# Nanobody mutations against chorismate mutase

The starting design was a 114-residue nanobody (VHH) that could not be placed with confidence on its target, chorismate mutase. All structures and binding effects here were predicted by computation, not measured in experiments.

Target sequence: MMQEKILSELAYLRQSIDNFDITLIHILAERFRCTQAIGRLKARYNLPAVDPLREQYQIKRLRKLAIDTHFDPDFAEKFLKFIIKEVVHQHEVIAEKQKIKKENLNESQN

Starting nanobody: QVQLVESGGGLVQVGGSLRLSCVVSGSIFSRYDMGWYRQAPGKRREMVADIDPDGETLYAGSVKGRFTISRDNAKKTSYLQMNNVKPEDTGVYYCRLLSFLLYWGQGTQVTVSS

In silico complex, binder last:
Amino acid sequence: MMQEKILSELAYLRQSIDNFDITLIHILAERFRCTQAIGRLKARYNLPAVDPLREQYQIKRLRKLAIDTHFDPDFAEKFLKFIIKEVVHQHEVIAEKQKIKKENLNESQN
Amino acid sequence: QVQLVESGGGLVQVGGSLRLSCVVSGSIFSRYDMGWYRQAPGKRREMVADIDPDGETLYAGSVKGRFTISRDNAKKTSYLQMNNVKPEDTGVYYCRLLSFLLYWGQGTQVTVSS
């Protein structure tokens, strides 16, 4: 009786976590589609892949949101920094491709 | 887990040809670019060629006209055909896949001998 009630409560909580994970994955997928588009825009206009002022602003904003929702702001910052690191790597590859493309066009015109 | 496995490296004579292959294992559900990089001793890794999902190619100036990148989407494989190789083509060749994440292979050695 008591063990069955505990296992039922655990199963219920795990189901809730599974549902949240679905939403989280959808949000991350759309966010990365947006950062890919930003990466292409940065490369087209020769903007740097790393934008420290924007990153600082994002961290500050997300930490404040975490506090306002009773969530750990240090965890929120760690999570955001992990995402930004992957996005910067992606932007650096996109920028390198654009640089080679521009160099090849200049050489063929000369 | 997504993994890239290069093959086809080895010893090749100056002016000769060599074909590198990169097979993608694991599931990728998004569109992805494939690329080839190389690293000579004491130098930074540099992009050699890139091919996007639609087959559009890009080449570094030092290999343009000599190397050809291609892909077989059904086999999830990228190829680098290296023709008229030169001593400066010696190095470790890495396959790179770009999707939402960046993936690298372990590398395959290419040595151009006279």
């Amino acid at each position: 009786m008591m063990q069955e009630k505990i296992l039922s409560e655990l199963a219920y909580l795990r189901q809730s976590i599974d549902n949240f994970d679905i939403t989280l994955i959808h949000i991350l997928a759309e966010r990365f589609r947006c950062t890919q588009a930003i990466g292409r825009l940065k490369a087209r206009y020769n903007l740097p892949a790393v934008d420290p002022l924007r990153e600082q602003y994002q961290i500050k904003r997300l930490r404040k949101l975490a506090i306002d929702t009773h969530f750990d702001p240090d965890f929120a910052e760690k999570f955001l920094k992990f995402i930004i690191k992957e996005v910067v790597h992606q932007h650096e590859v996109i920028a390198e491709k654009q640089k080679i493309k521009k160099e090849n066009l200049n050489e063929s015109q000369n | 887990q997504v993994q890239l496995v290069e093959s086809g490296g080895g010893l090749v004579q100056v002016g000769g040809s060599l074909r590198l292959s990169c097979v993608v294992s694991g599931s990728i559900f998004s569109r992805y670019d494939m690329g080839w990089y190389r690293q000579a001793p004491g130098k930074r890794r540099e992009m050699v060629a890139d091919i996007d999902p639609d087959g559009e190619t890009l080449y570094a100036g030092s290999v343009k006209g000599r190397f050809t990148i291609s892909r077989d989407n059904a086999k999830k494989t990228s190829y680098l055909q290296m023709n008229n190789v030169k001593p400066e083509d010696t190095g470790v060749y890495y396959c790179r896949l770009l999707s939402f994440l960046l993936y690298w292979g372990q590398g395959t050695q290419v040595t151009v001998s006279s």

Residues are numbered sequentially along each chain, not by an antibody scheme. Each trial mutated the working design, the best nanobody up to that point.

## Trial 1: D50F and F100P

Asp50 in CDR2 and Phe100 in CDR3 had no reliable contacts to begin with. Carrying D50F and F100P, the binder was predicted to bind worse than the working design. Its position remained uncertain, leaving the drop unexplained.

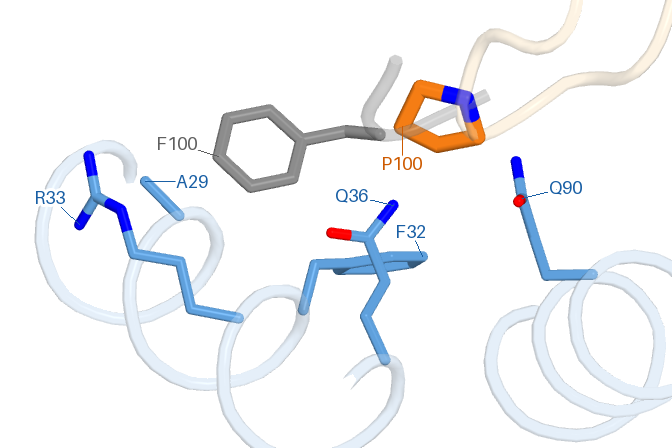
F100P near target Phe32, Arg33 and Gln36, with the old side chain gray, the new one orange and target residues blue. Here and below, any dashes link polar atoms that lie close in one sampled model; some don't hold up in repeat predictions, and the text doesn't count them.

## Trial 2: L101H and L102T

Two CDR3 leucines, also without known partners, became polar residues. The modelled complex appeared less stable than the working design's. Again, no dependable pose emerged to show why.

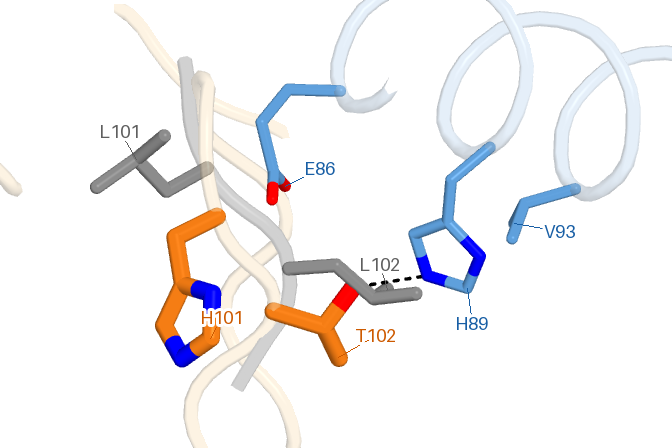
L101H and L102T with target Glu86, His89 and Val93.

## Trial 3: R96Y

Arg96 in CDR3, with no established contacts, became tyrosine. The variant's predicted affinity rose above the working design's. The binder now had a defined pose, with Tyr96 against target Val93. A neutral ring plausibly suited this nonpolar spot, which lay near the target's positive Lys97. R96Y was carried forward.

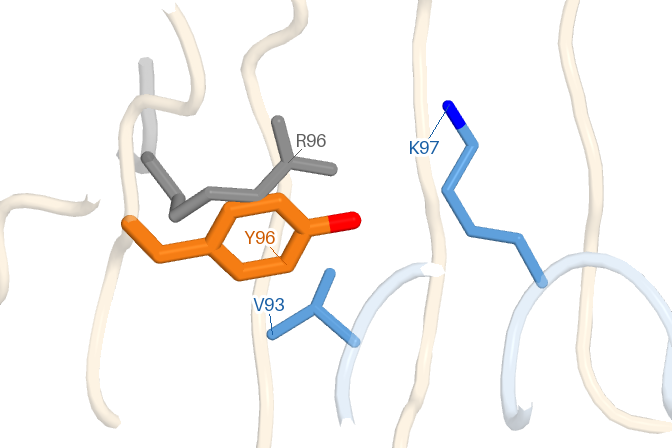
R96Y with target Val93 and Lys97.

## Trial 4: S99R

Ser99 in CDR3 hydrogen-bonded to target Gln36 through the backbone. With S99R, the binder was impaired in predicted binding. The pose became uncertain, perhaps because a long, charged side chain could not fit where the loop approached the target so closely.

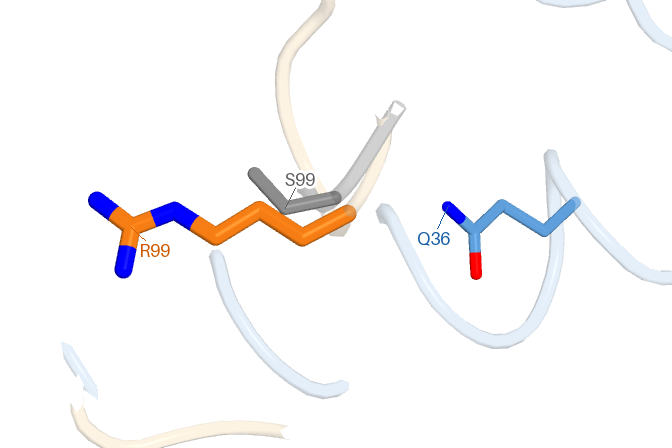
S99R with target Gln36.

## Trial 5: L98P and L102V

In CDR3, Leu98 rested against target Gln90, while Leu102 contacted target His89, Gln90 and Val93 and made a backbone hydrogen bond to Glu86. The double mutant was expected to bind worse and had no reliable placement. Proline may have distorted the loop, or valine may have had too little reach.

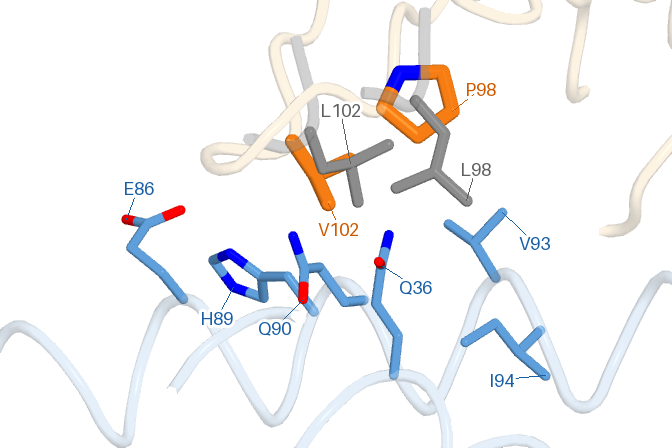
L98P and L102V with target Glu86, His89, Gln90 and Val93.

## Trial 6: Y96R and L98S

Tyr96 lay against target Val93, and Leu98 against target Gln90. Carrying both mutations, the modelled complex appeared about as stable as the working design's. Arg96 still reached Val93 but sat near the like charge of Lys97, and Ser98 only grazed Val93.

Binder Ser99, Leu102 and Trp104 lost contacts, while Met47, Leu58 and Tyr59 gained them with target Glu96, Ile100 and Asn104, respectively. These changes may have offset each other. The working design stayed as it was.

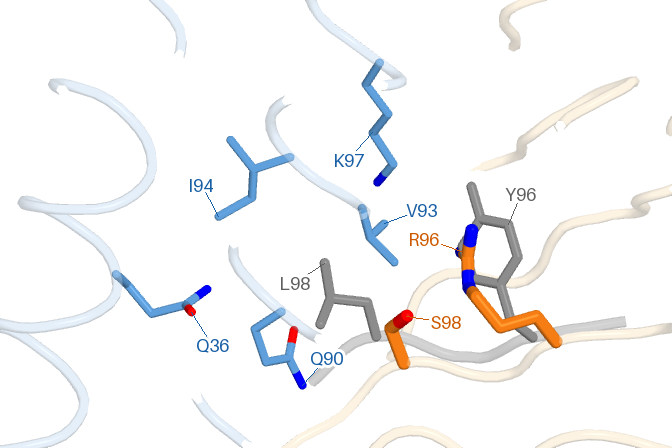
Y96R and L98S with target Gln90, Val93 and Lys97.

## Trial 7: Y96H

Histidine replaced the tyrosine lying against target Val93. Predicted affinity sank far below the working design's, and the pose was no longer dependable. The smaller, more polar ring may have covered Val93 poorly, whereas even arginine could reach it with its long chain.

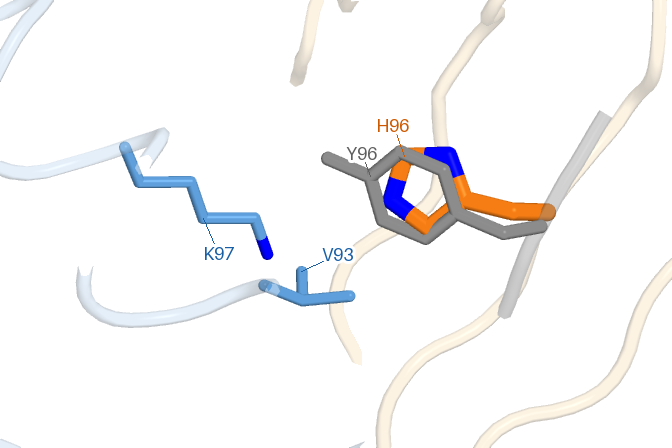
Y96H with target Val93 and Lys97.

## Trial 8: Y96I and L101V

Tyr96 contacted target Val93, and Leu101 leaned on target Glu86. With both replaced, the binder was impaired in predicted binding and could not be placed reliably. Both new residues were hydrophobic but shorter and branched near the backbone, suggesting that shape mattered at one or both positions.

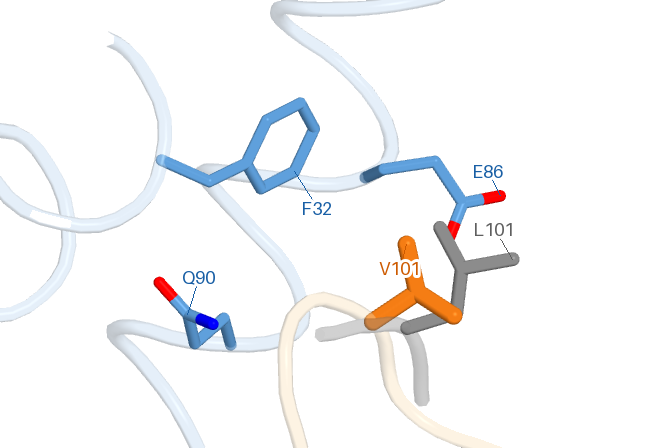
L101V with target Phe32, Glu86 and Gln90.

## Trial 9: Y59Q and S99A

Tyr59 in CDR2 only brushed target Ile100 and Asn104, while Ser99 made its backbone bond to target Gln36. Carrying Y59Q and S99A, the binder was predicted to bind better. Gln59 formed a backbone hydrogen bond to Asn104, Ala99 kept the bond to Gln36, and binder Leu58 gained contact with Ile100. CDR2 may have settled closer, though neither mutation was tested alone. Both were carried forward.

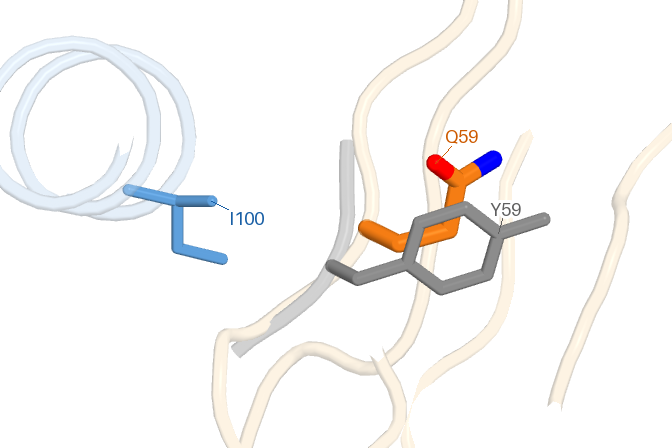
Y59Q with target Ile100.

## Trial 10: L58A and L102I

Leu58 in CDR2 spanned target Lys97, Ile100 and Lys101, and Leu102 held target Glu86, His89, Gln90 and Val93. The mutated complex was computed to be less stable. Ala58 no longer reached Lys97, and Ile102 lost the backbone bond to Glu86.

Binder Ala99 switched its bond from Gln36 to Gln90, and Leu98 picked up Val93, but Tyr37 lost Val93 and Phe100 lost Arg33. CDR3 apparently shifted into a poorer fit.

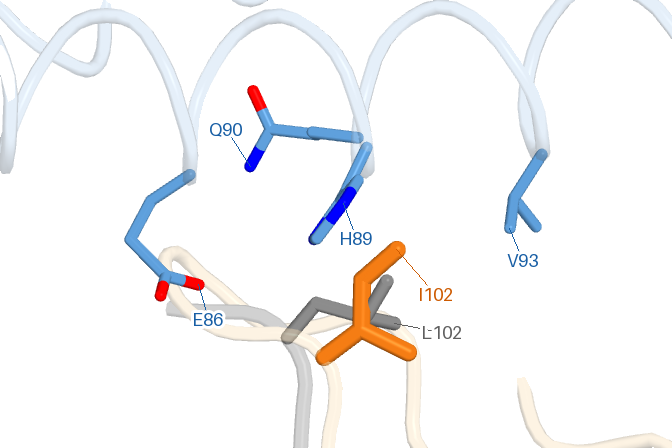
L102I with target Glu86, His89, Gln90 and Val93.

## Trial 11: Q59N and L102H

Gln59 bonded through the backbone to target Asn104, and Leu102 lay across target His89, Gln90 and Val93 while bonding to Glu86. The variant's predicted affinity fell far below the working design's, with no trustworthy pose. Histidine may have fitted the leucine's site badly, although the shorter Asn59 could also have contributed.

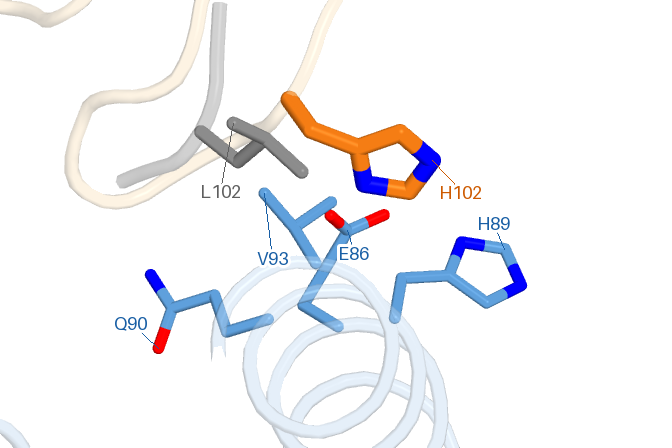
L102H with target Glu86, His89, Gln90 and Val93.

## Trial 12: D33Y and L58S

Asp33 in CDR1 formed a salt bridge with target Lys97, and Leu58 covered target Lys97, Ile100 and Lys101. With these mutations, the binder was severely impaired in predicted binding, and its placement became uncertain. Removing both a complementary charge and nonpolar cover probably left Lys97 and its neighbors poorly matched.

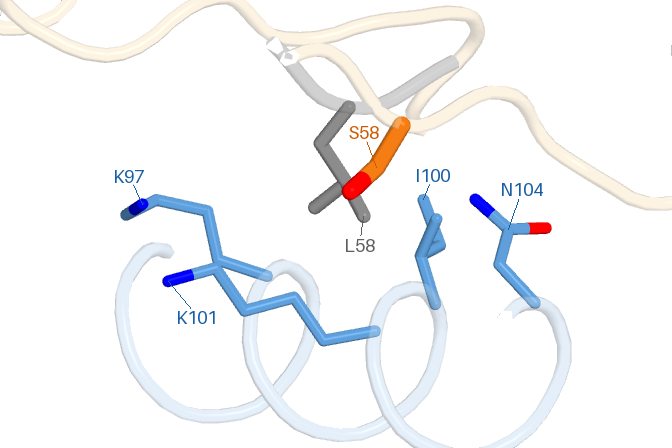
L58S with target Lys97, Ile100 and Lys101.

## Trial 13: L58V and F100L

Leu58 contacted target Lys97, Ile100 and Lys101. Phe100 rested on target Arg33, with backbone hydrogen bonds to Gln36 and Gln90. Carrying L58V and F100L, the binder was predicted to bind better.

Val58 gave up Lys97 but kept the other contacts. Leu100 retained those of phenylalanine and added target Ala29 and Phe32. The flexible leucine may have nestled more closely against that helix, but its effect was not isolated. Both mutations were carried forward.

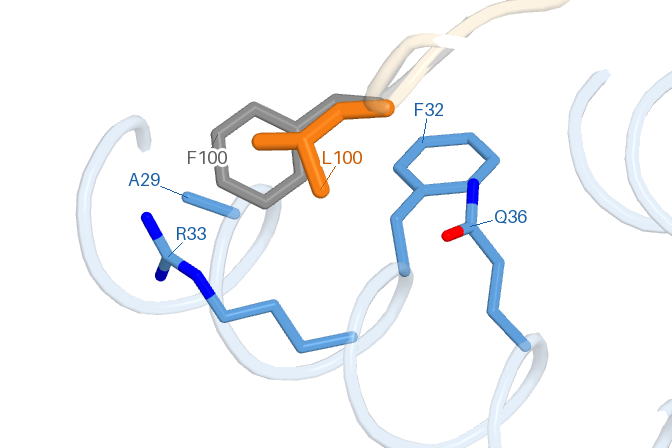
F100L with target Ala29, Phe32, Arg33 and Gln36.

## Trial 14: V58L and L101G

Val58 lay against target Ile100 and Lys101, and Leu101 against target Phe32 and Glu86. The modelled complex appeared far less stable with these mutations. Leu58 traded Ile100 for Lys97, and Gly101 only skimmed Glu86 and Gln90. Binder Tyr37 and Met47 lost their hydrogen bonds to Glu96, and Leu100 lost its bond to Gln36. Since earlier working designs had carried Leu58, the missing side chain at 101 was the likelier cause.

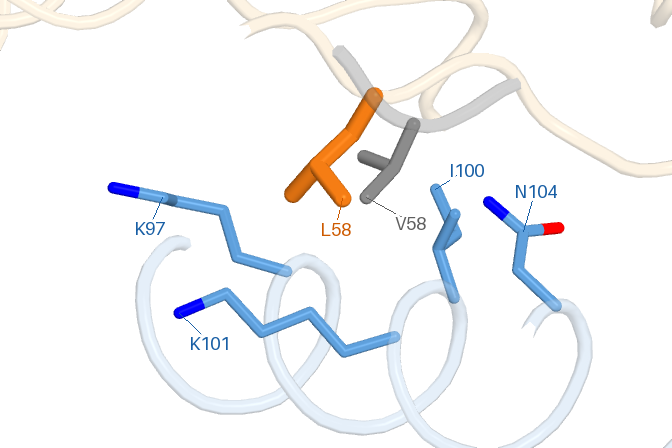
V58L with target Lys97, Ile100 and Lys101.

## Trial 15: L98E

Leu98 sat against target Gln90 and Ile94. The L98E variant's predicted affinity dropped far below the working design's. Glu98 gained a salt bridge with target Lys97 in place of those contacts, and binder Leu101 lost touch with Glu86. Neutral serine had been tolerated alongside Y96R, so the charge may have pulled the loop out of position.

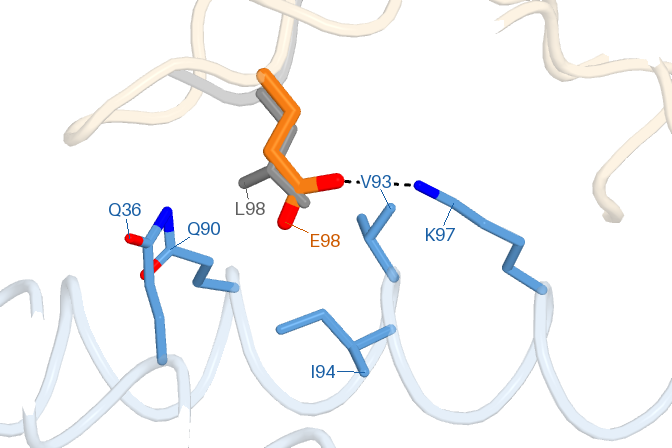
L98E with target Gln90, Ile94 and Lys97.

## Trial 16: L101Y and L102T

Leu101 contacted target Phe32 and Glu86, while Leu102 bonded to Glu86 and covered His89, Gln90 and Val93. The double mutant was greatly impaired in predicted binding. Tyr101 kept only Glu86, and binder Leu100 lost its bond to Gln36. Thr102 retained the backbone bond and added hydrogen bonds to Glu86 and Gln90, but these apparently could not make up for the lost nonpolar contact.

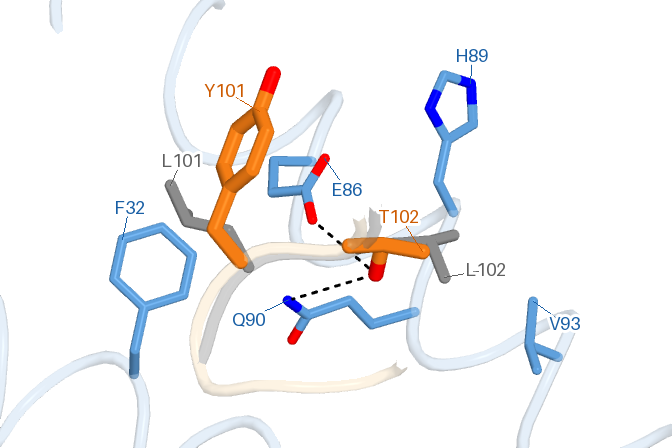
L101Y and L102T with target Phe32, Glu86, His89, Gln90 and Val93.

## Trial 17: D33Q and L101R

Asp33 paired with target Lys97, and Leu101 rested against target Phe32 and Glu86. Carrying D33Q and L101R, the binder was predicted to bind worse. Gln33 made only glancing contact with Val93 and Lys97, as did Arg101 with Glu86 and Gln90. Losing the salt bridge, the contact with Phe32, or both could explain the decline.

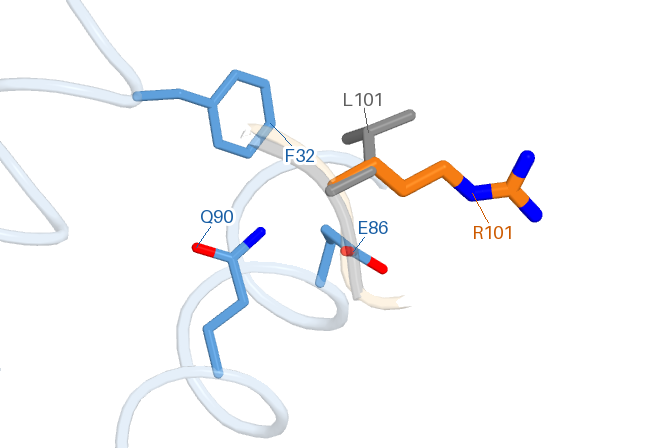
L101R with target Phe32, Glu86 and Gln90.

## What the target wants from a binder

The best design came from trial 13 and carried L58V, Y59Q, R96Y, S99A and F100L. It was predicted to bind far better than the start, with moderate confidence in the interface.

Final nanobody: QVQLVESGGGLVQVGGSLRLSCVVSGSIFSRYDMGWYRQAPGKRREMVADIDPDGETVQAGSVKGRFTISRDNAKKTSYLQMNNVKPEDTGVYYCYLLALLLYWGQGTQVTVSS

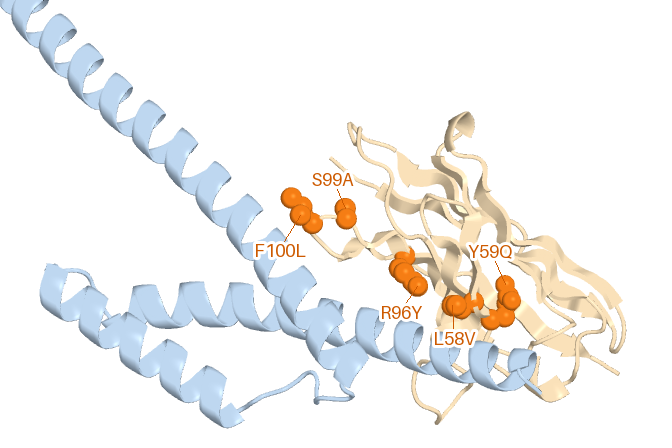
The final complex, with the target pale blue, the binder pale orange and side chains that differ from the start as orange spheres.

The predictions favored a largely nonpolar CDR3 against the target's helices. Tyr96 met target Val93, and leucines at 98, 100, 101 and 102 covered target Ala29, Phe32, Arg33, Glu86, His89, Gln90, Val93 and Ile94. A small residue suited position 99, and backbone hydrogen bonds tied the loop to target Gln36, Glu86 and Gln90.

Elsewhere, the models favored acidic binder residues at 33 and 50 facing target Lys97, and a modest hydrophobic residue at 58 against target Ile100 and Lys101. In the framework, Tyr37, Met47 and Trp104 contacted target Val93, the first two also bonded to Glu96, and Lys64 paired with target Glu107.

The predictions argued against histidine at 96, glutamate at 98 and arginine at 99. Every variant that replaced Asp33, Leu101 or Leu102 also fared worse, though always with a second mutation present. New salt bridges or hydrogen bonds were not favored when they came at the cost of close nonpolar contact in CDR3.